Q: The target is archaeal translation initiation factor 5A, with this sequence: MPTKRTEIRNLDQGDYIMMDEEPCKITKMQVSSPGKHGSAKANITAEGLFDGKKRNMINPVDTKVDVPIVERKDGQVISISGTTVQLMDMETYDTFEVKVTDESKLDKLTEGEETTYMEAVDKKKII

The starting design is a 64-residue minibinder: MSKNEGLSAGEREAARERQIREDLAFAELLKELREAALAAGRPWTKKIRKSVRKLIKKVWEALA

A model of the two together, with the target as the first chain:
């Protein structure tokens, strides 16, 4: 699983964070003053990159968390069958399938043409 | 995108399936070349990928 570990204090809005085993993008982060007996706390709001779900957490800023390595890659559309799209990565030439359930995105895809896809923690989607 | 007005639906699907098979075969060849280059300690840069793809496509078309 390609992630790296850091403390919450090193993160900010726009950074990535693993929450509930999903790679997420931080949409809002607020840090409060330290309590009587602890580190300052961060209130983090984030959105899942692949499931789109909003998540929240509140933890001390010295809490260790995992940060997904997020890559944007080029792929050629090899075939489209229903909502299943076969892509070939244009660097490695590995082939794989992804689901595209958003009809507006699906309609914009053309077999033979290149598109951009995102990869994080072995999950892939067309963006 | 080709215009296929003179082809039947079956002929168009057959042509599509051939193109998919050729694209996959081409991908496997490029994957083998990438693996060989990396094993030899050679970079696999975007410029090199474009050059290799153009060369192989030219050879492929010359053999057809």
């Amino acid at each position: 699983m390609p992630t790296k570990r850091t403390e919450i204090r090193n993160l900010d809005q726009g950074d990535y964070i693993m929450m509930d085993e999903e790679p997420c993008k931080i949409t809002k982060m607020q840090v409060s003053s330290p309590g009587k007996h602890g580190s300052a706390k961060a209130n983090i709001t984030a959105e899942g990159l692949f499931d789109g779900k909003k998540r929240n957490m509140i933890n001390p800023v010295d809490t260790k968390v995992d940060v997904p390595i997020v890559e944007r890659k080029d792929g050629q559309v090899i075939s489209i069958s229903g909502t299943t799209v076969q892509l070939m990565d244009m660097e490695t030439y590995d082939t794989f399938e992804v689901k595209v359930t958003d009809e507006s995105k699906l309609d914009k895809l053309t077999e033979g043409e290149e598109t951009t896809y995102m990869e994080a923690v072995d999950k892939k989607k067309i963006i | 995108m080709s215009k296929n007005e003179g082809l039947s639906a079956g002929e168009r699907e057959a042509a599509r399936e051939r193109q998919i098979r050729e694209d996959l075969a081409f991908a496997e060849l490029l994957k083998e070349l990438r693996e060989a280059a990396l094993a030899a300690g050679r970079p696999w840069t975007k410029k090199i990928r474009k050059s290799v793809r153009k060369l192989i496509k030219k050879v492929w078309e010359a053999l057809a």

A: All structures and binding effects here are predictions from modelled interfaces, not measurements.

Q: What does the swap L24V do in the binder's first helix?

A: It is expected to hurt. L24 rests against the target's I78, and with valine the binder has no reliably predicted position. The shorter, beta-branched side chain may fail to reach that hydrophobic partner.

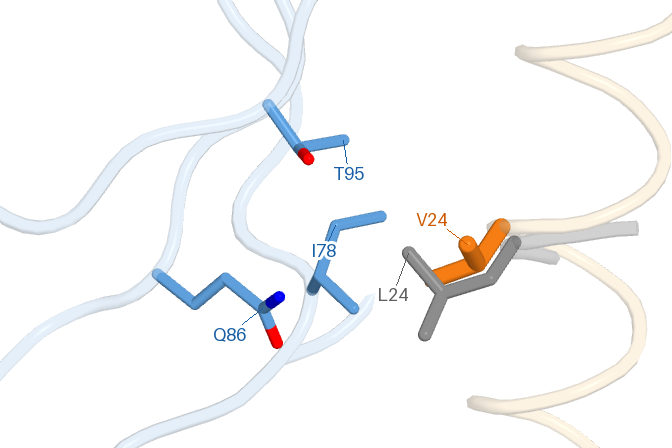
L24V on the earlier pose near target I78, Q86 and T95, with the old side chain gray, the new one orange and target residues blue. Dashes in these pictures mark polar contacts in a single prediction; some don't hold up in repeat predictions, and the text doesn't count them.

Q: And a larger residue there, L24F?

A: This too is expected to hurt, and again the placement becomes uncertain. Since smaller and larger side chains both lose, the spot beside target I78 seems to suit leucine's shape. L24 stays.

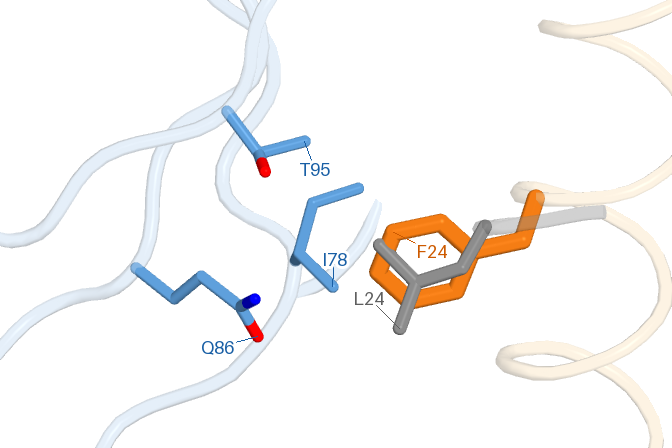
L24F beside target I78, Q86 and T95.

Q: What about K31S, further along that helix?

A: It is expected to hurt badly. K31 forms a salt bridge with the target's D94, while the serine variant yields no trustworthy complex. Serine gives up both length and positive charge, and either could matter.

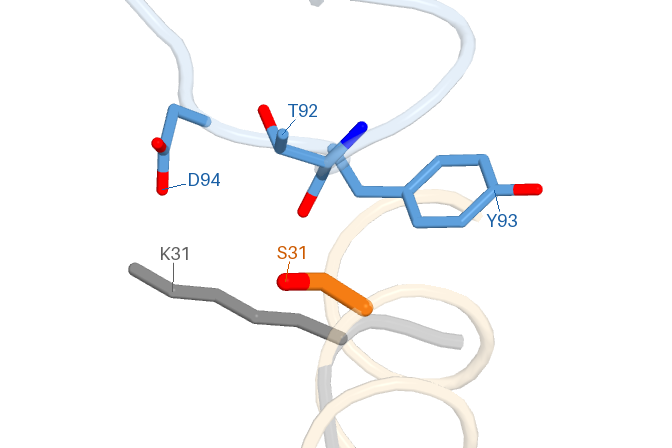
K31S on the earlier pose, with target T92, Y93 and D94.

Q: How does E22D fare?

A: No real change is expected. Neither acidic residue keeps steady contact with the target from this first-helix position, so the starting design remains the running best.

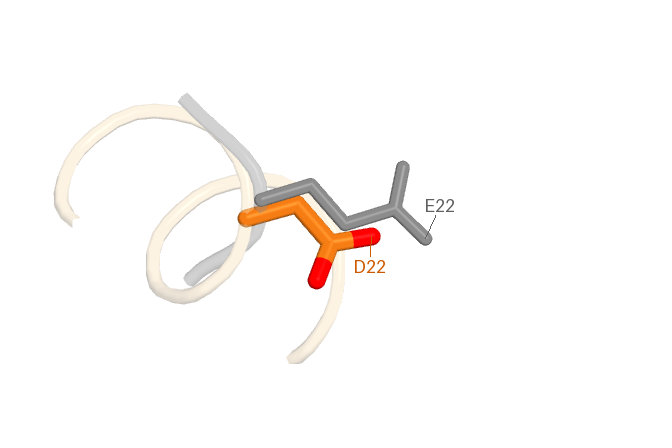
E22D, with no target residue close enough to draw.

Q: The next step pairs swaps at the N-terminus and in the first helix. What comes of M1N/L29E?

A: The pair is expected to help greatly, and it becomes the running best. Neither position holds on to the target, before or after. Elsewhere, binder R34 and V52 gain packing against target Y93, and binder R49 gains a salt bridge to target E91. Binder R16 stops packing against target E111, and binder W44 loses its hydrogen bond to the target's E91 backbone. The effect looks indirect, and neither swap can be credited alone.

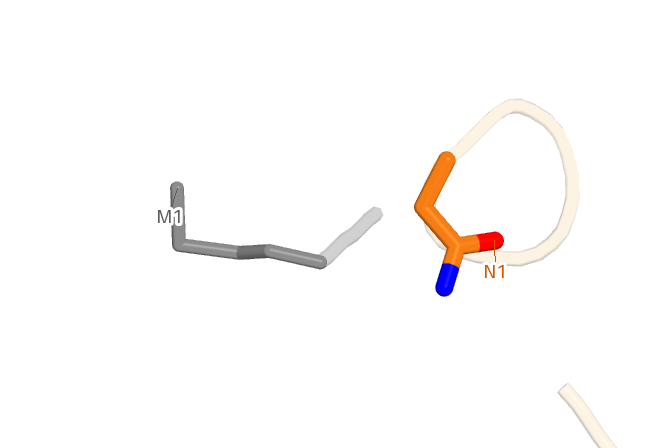
M1N, with the old binder laid onto the new pose and no target residue in drawing range.

Q: What about K31I/R49F, with a swap in each helix?

A: Together they are expected to hurt severely. Binder K31 and R49 form salt bridges with target D94 and E91, respectively, and with hydrophobic replacements no dependable arrangement emerges. Removing positive charges beside an acidic stretch is a plausible cause, though this step cannot separate the swaps. Both are dropped.

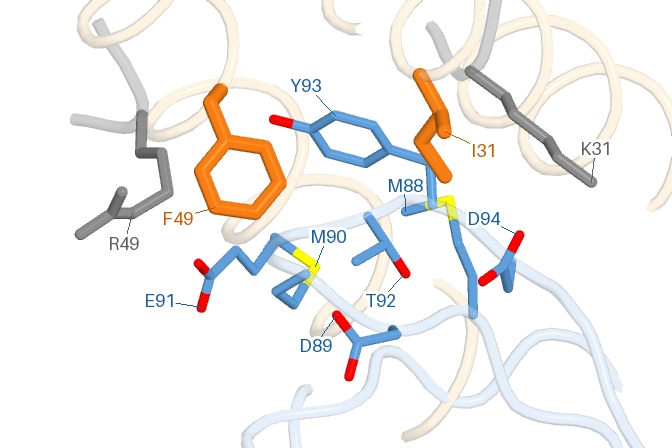
K31I/R49F on the earlier pose, along the target stretch from M88 to D94.

Q: What happens with I56F in the second helix?

A: This swap is expected to help, and it is carried forward. Isoleucine lies against target M90 and Y93, whereas phenylalanine meets Q76 and M88, so the ring may cover surface left open in this design. Binder I20 also reaches target I78, and binder R34 and W44 gain hydrogen bonds to the target's E91 backbone and Y93, respectively. In exchange, binder R49 loses its salt bridge and binder W60 leaves target Q76.

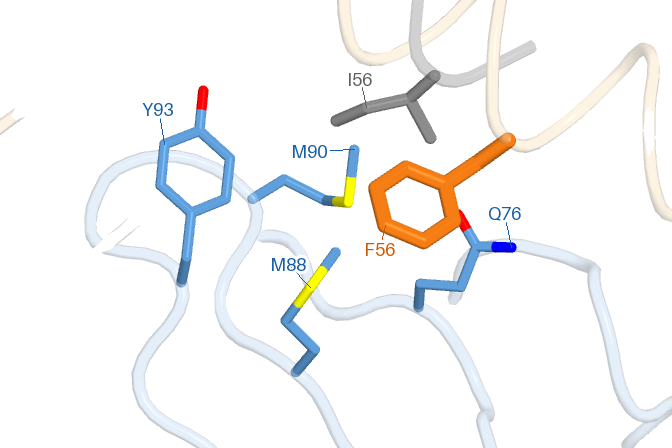
I56F among target Q76, M88, M90 and Y93.

Q: And D23F, back in the first helix?

A: It is expected to help, and it joins the running best. Aspartate touches only target I78, while phenylalanine spans Q76, I78 and M88 on the target's strands. An aromatic ring probably suits this largely nonpolar patch better than a carboxylate, which is costly to shield from water. Binder K31 and F56 also gain contact with target Y93, while binder I20 and A27 let go of target I78 and M88, respectively.

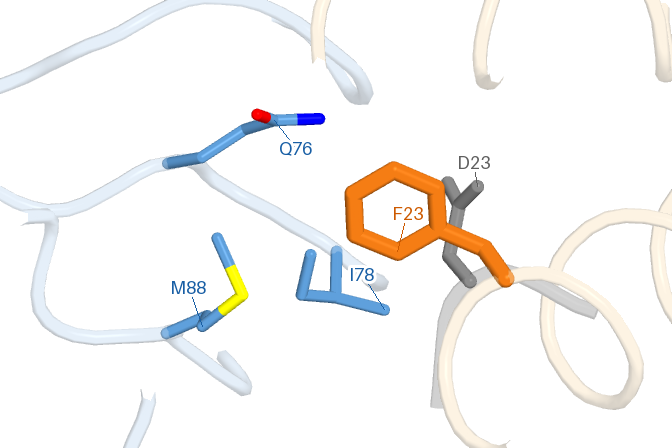
D23F with target Q76, I78 and M88.

Q: What does removing a side chain with R49G do?

A: Predicted binding stays about level. Arginine leans on the target's E91, while glycine only grazes Y93, which suggests that the arginine's contact is dispensable here. The running best keeps R49.

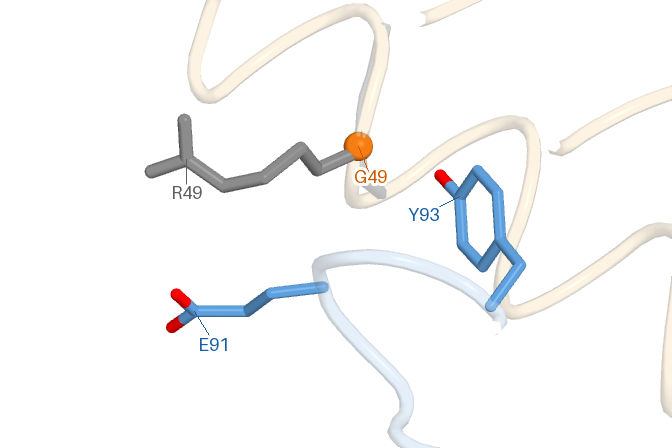
R49G near target E91 and Y93.

Q: How about R34P in the first helix?

A: Proline is expected to hurt a great deal. R34 hydrogen-bonds to the backbone of target E91 and lies along T92 and Y93, and the variant cannot be placed with confidence. Proline cannot donate that hydrogen bond and tends to break helices, so both contact and fold may suffer.

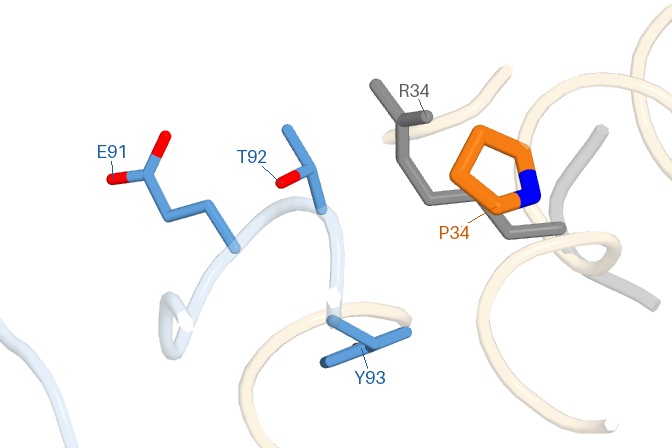
R34P on the earlier pose, beside target E91, T92 and Y93.

Q: What is the outcome of K31R?

A: It is expected to make little difference, and K31 stays. Arginine keeps the packing against target Y93 and D94 but lacks the salt bridge. Set beside the serine result, this suggests that a long, positively charged side chain matters more than that particular bridge.

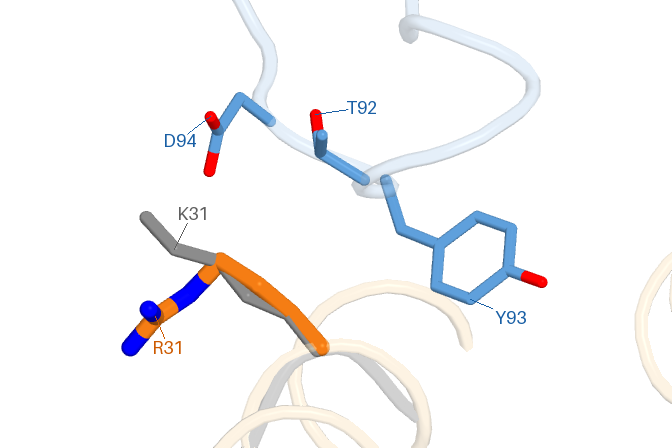
K31R with target T92, Y93 and D94.

Q: And W60Q, near the end of the second helix?

A: That swap is expected to hurt. Tryptophan covers target I78, E111 and G112. Glutamine still touches G112 and adds hydrogen bonds to target Q76 and the backbone of V77 and I78, but binder F23 loses target Q76 and binder L24 loses target I78. The new polar bonds apparently do not repay the lost packing, so W60 is kept.

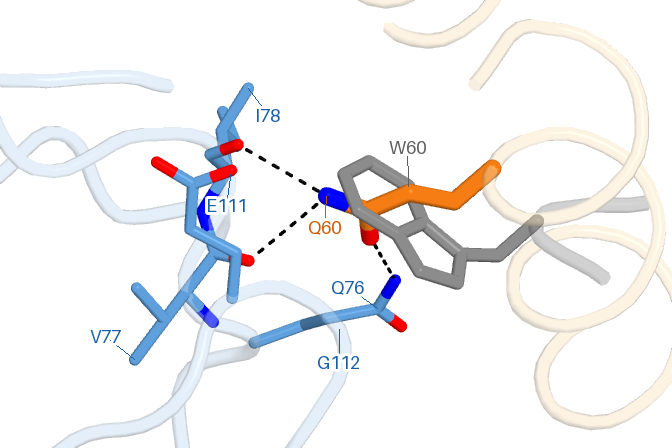
W60Q among target Q76, V77, I78, E111 and G112.

Q: What does glutamine do in the first helix, as I20Q?

A: The expected effect is neutral. Isoleucine sits against target S79. Glutamine keeps that contact, adds packing with target I78, and hydrogen-bonds to the I78 backbone and to target E111. Those bonds may merely offset the cost of taking an amide out of water, and the swap is not adopted.

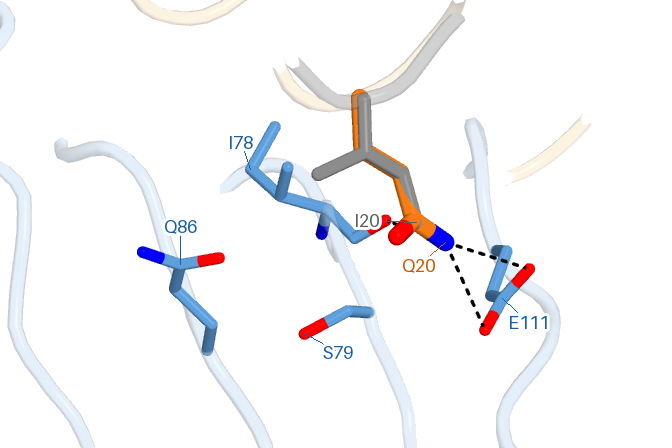
I20Q near target I78, S79, Q86 and E111.

Q: How does A37S compare with the running best?

A: It is predicted to bind about as well, and is left out. Neither residue at this first-helix position makes lasting contact with the target. Elsewhere, binder F56 picks up target M90 while some contacts fall away, including the hydrogen bond from binder R34 to the target's E91 backbone.

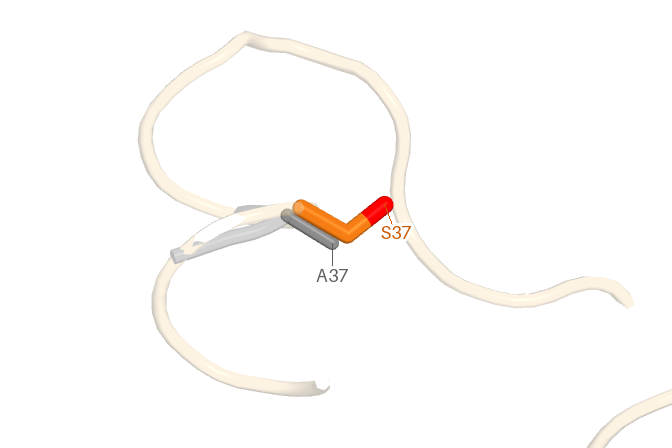
A37S, with no target residue near enough to show.

Q: What about R49H?

A: It is expected neither to help nor to hurt. Histidine trades arginine's packing against target E91 for faint brushes with M90, E91 and Y93. As with glycine, the position appears tolerant, and the running best stands.

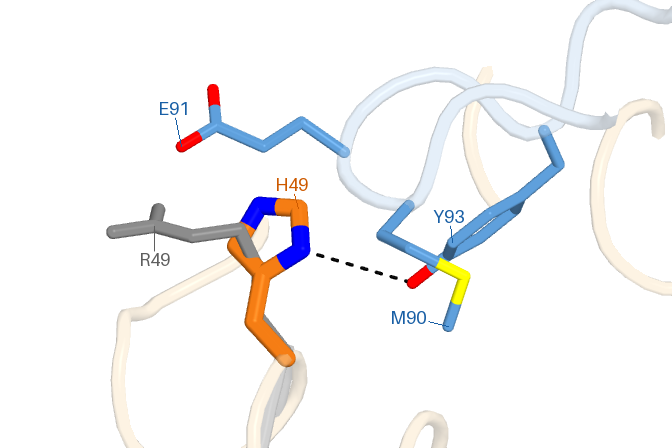
R49H beside target M90, E91 and Y93.

Q: And E61N in the second helix?

A: Little change is expected. Neither side chain engages the target steadily. Binder L24 loses its contact with target T95 at no evident cost, and E61 is retained.

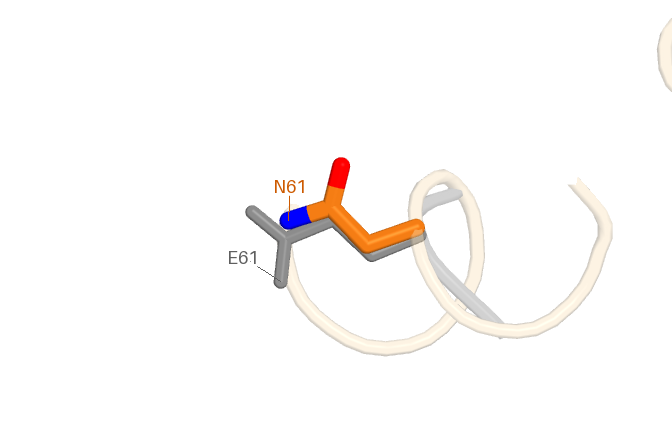
E61N, with no target residue within drawing distance.

Q: What comes of S8G/F56I, a loop swap together with a return to isoleucine?

A: The pair is expected to leave binding much the same, and is not carried forward. Binder position 8 has no stable target contact either way. I56 keeps the ring's contacts with target M88 and Y93 and adds M90, while binder A27 regains target M88 and binder F23 loses target Q76. Perhaps a ring at 56 matters less once F23 covers M88, although the accompanying glycine leaves that uncertain.

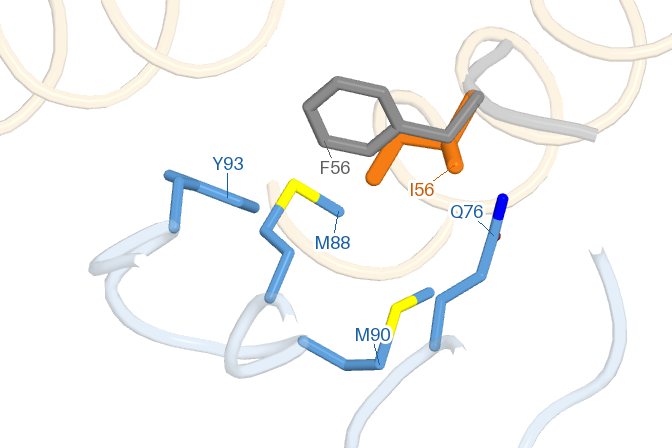
F56I with target Q76, M88, M90 and Y93.

Q: What do two aromatic swaps in the first helix, I20Y/L30F, do?

A: They are expected to hurt, so neither is kept. Tyrosine retains target S79 and adds I78, and phenylalanine meets target Y93 as leucine does. Binder K31 loses its packing against target D94, while binder R53 gains some against target E114. The extra bulk may disturb the fit, but the contacts do not clearly explain the loss or assign it to either swap.

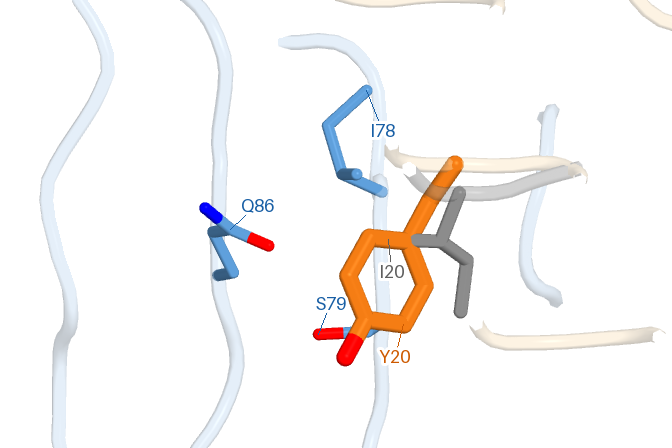
I20Y near target I78, S79 and Q86.

Q: Which design comes out best overall?

A: The one carrying M1N/D23F/L29E/I56F, which has a confidently modelled interface and is predicted to bind far better than the start: NSKNEGLSAGEREAARERQIREFLAFAEELKELREAALAAGRPWTKKIRKSVRKLFKKVWEALA

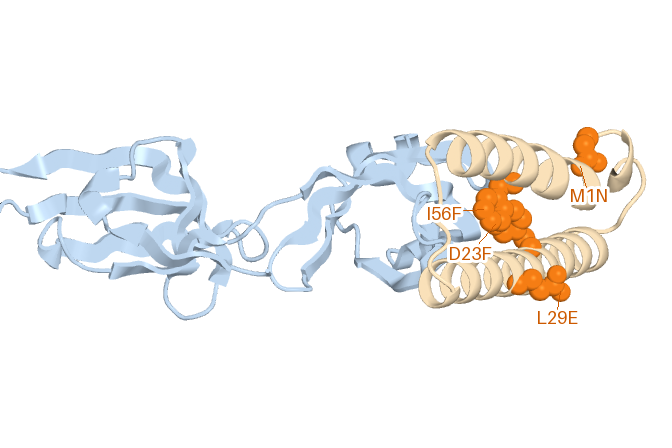
The whole final complex, with the target pale blue, the binder pale orange and side chains that differ from the start as orange spheres.

Q: What does this target want from a binder?

A: The predictions favor nonpolar cover over the target's strands around I78 and M88. In the binder, that means phenylalanine at 23, leucine at 24, tryptophan at 60 and a hydrophobic residue at 56, where phenylalanine's advantage seems to depend on its neighbors. Binder L30, W44 and V52 gather around target Y93.

Around that core, they favor long, positively charged side chains facing acidic regions: lysine or arginine at binder position 31 by target D94, and binder R34 along target E91 to Y93. Binder R16 pairs with target E111, and binder R53 and K57 with target E114, though no swap tests these. Binder N1 and E29 are favored as a pair despite lacking steady target contacts, while position 49 accepts glycine or histidine.

The predictions argue against valine or phenylalanine at binder position 24, serine at 31, hydrophobic residues at 31 and 49 together, proline at 34, and aromatic rings at 20 and 30 together. They also give no reason to trade a nonpolar side chain for added hydrogen bonds, since glutamine gains nothing at 20 and is expected to hurt at 60.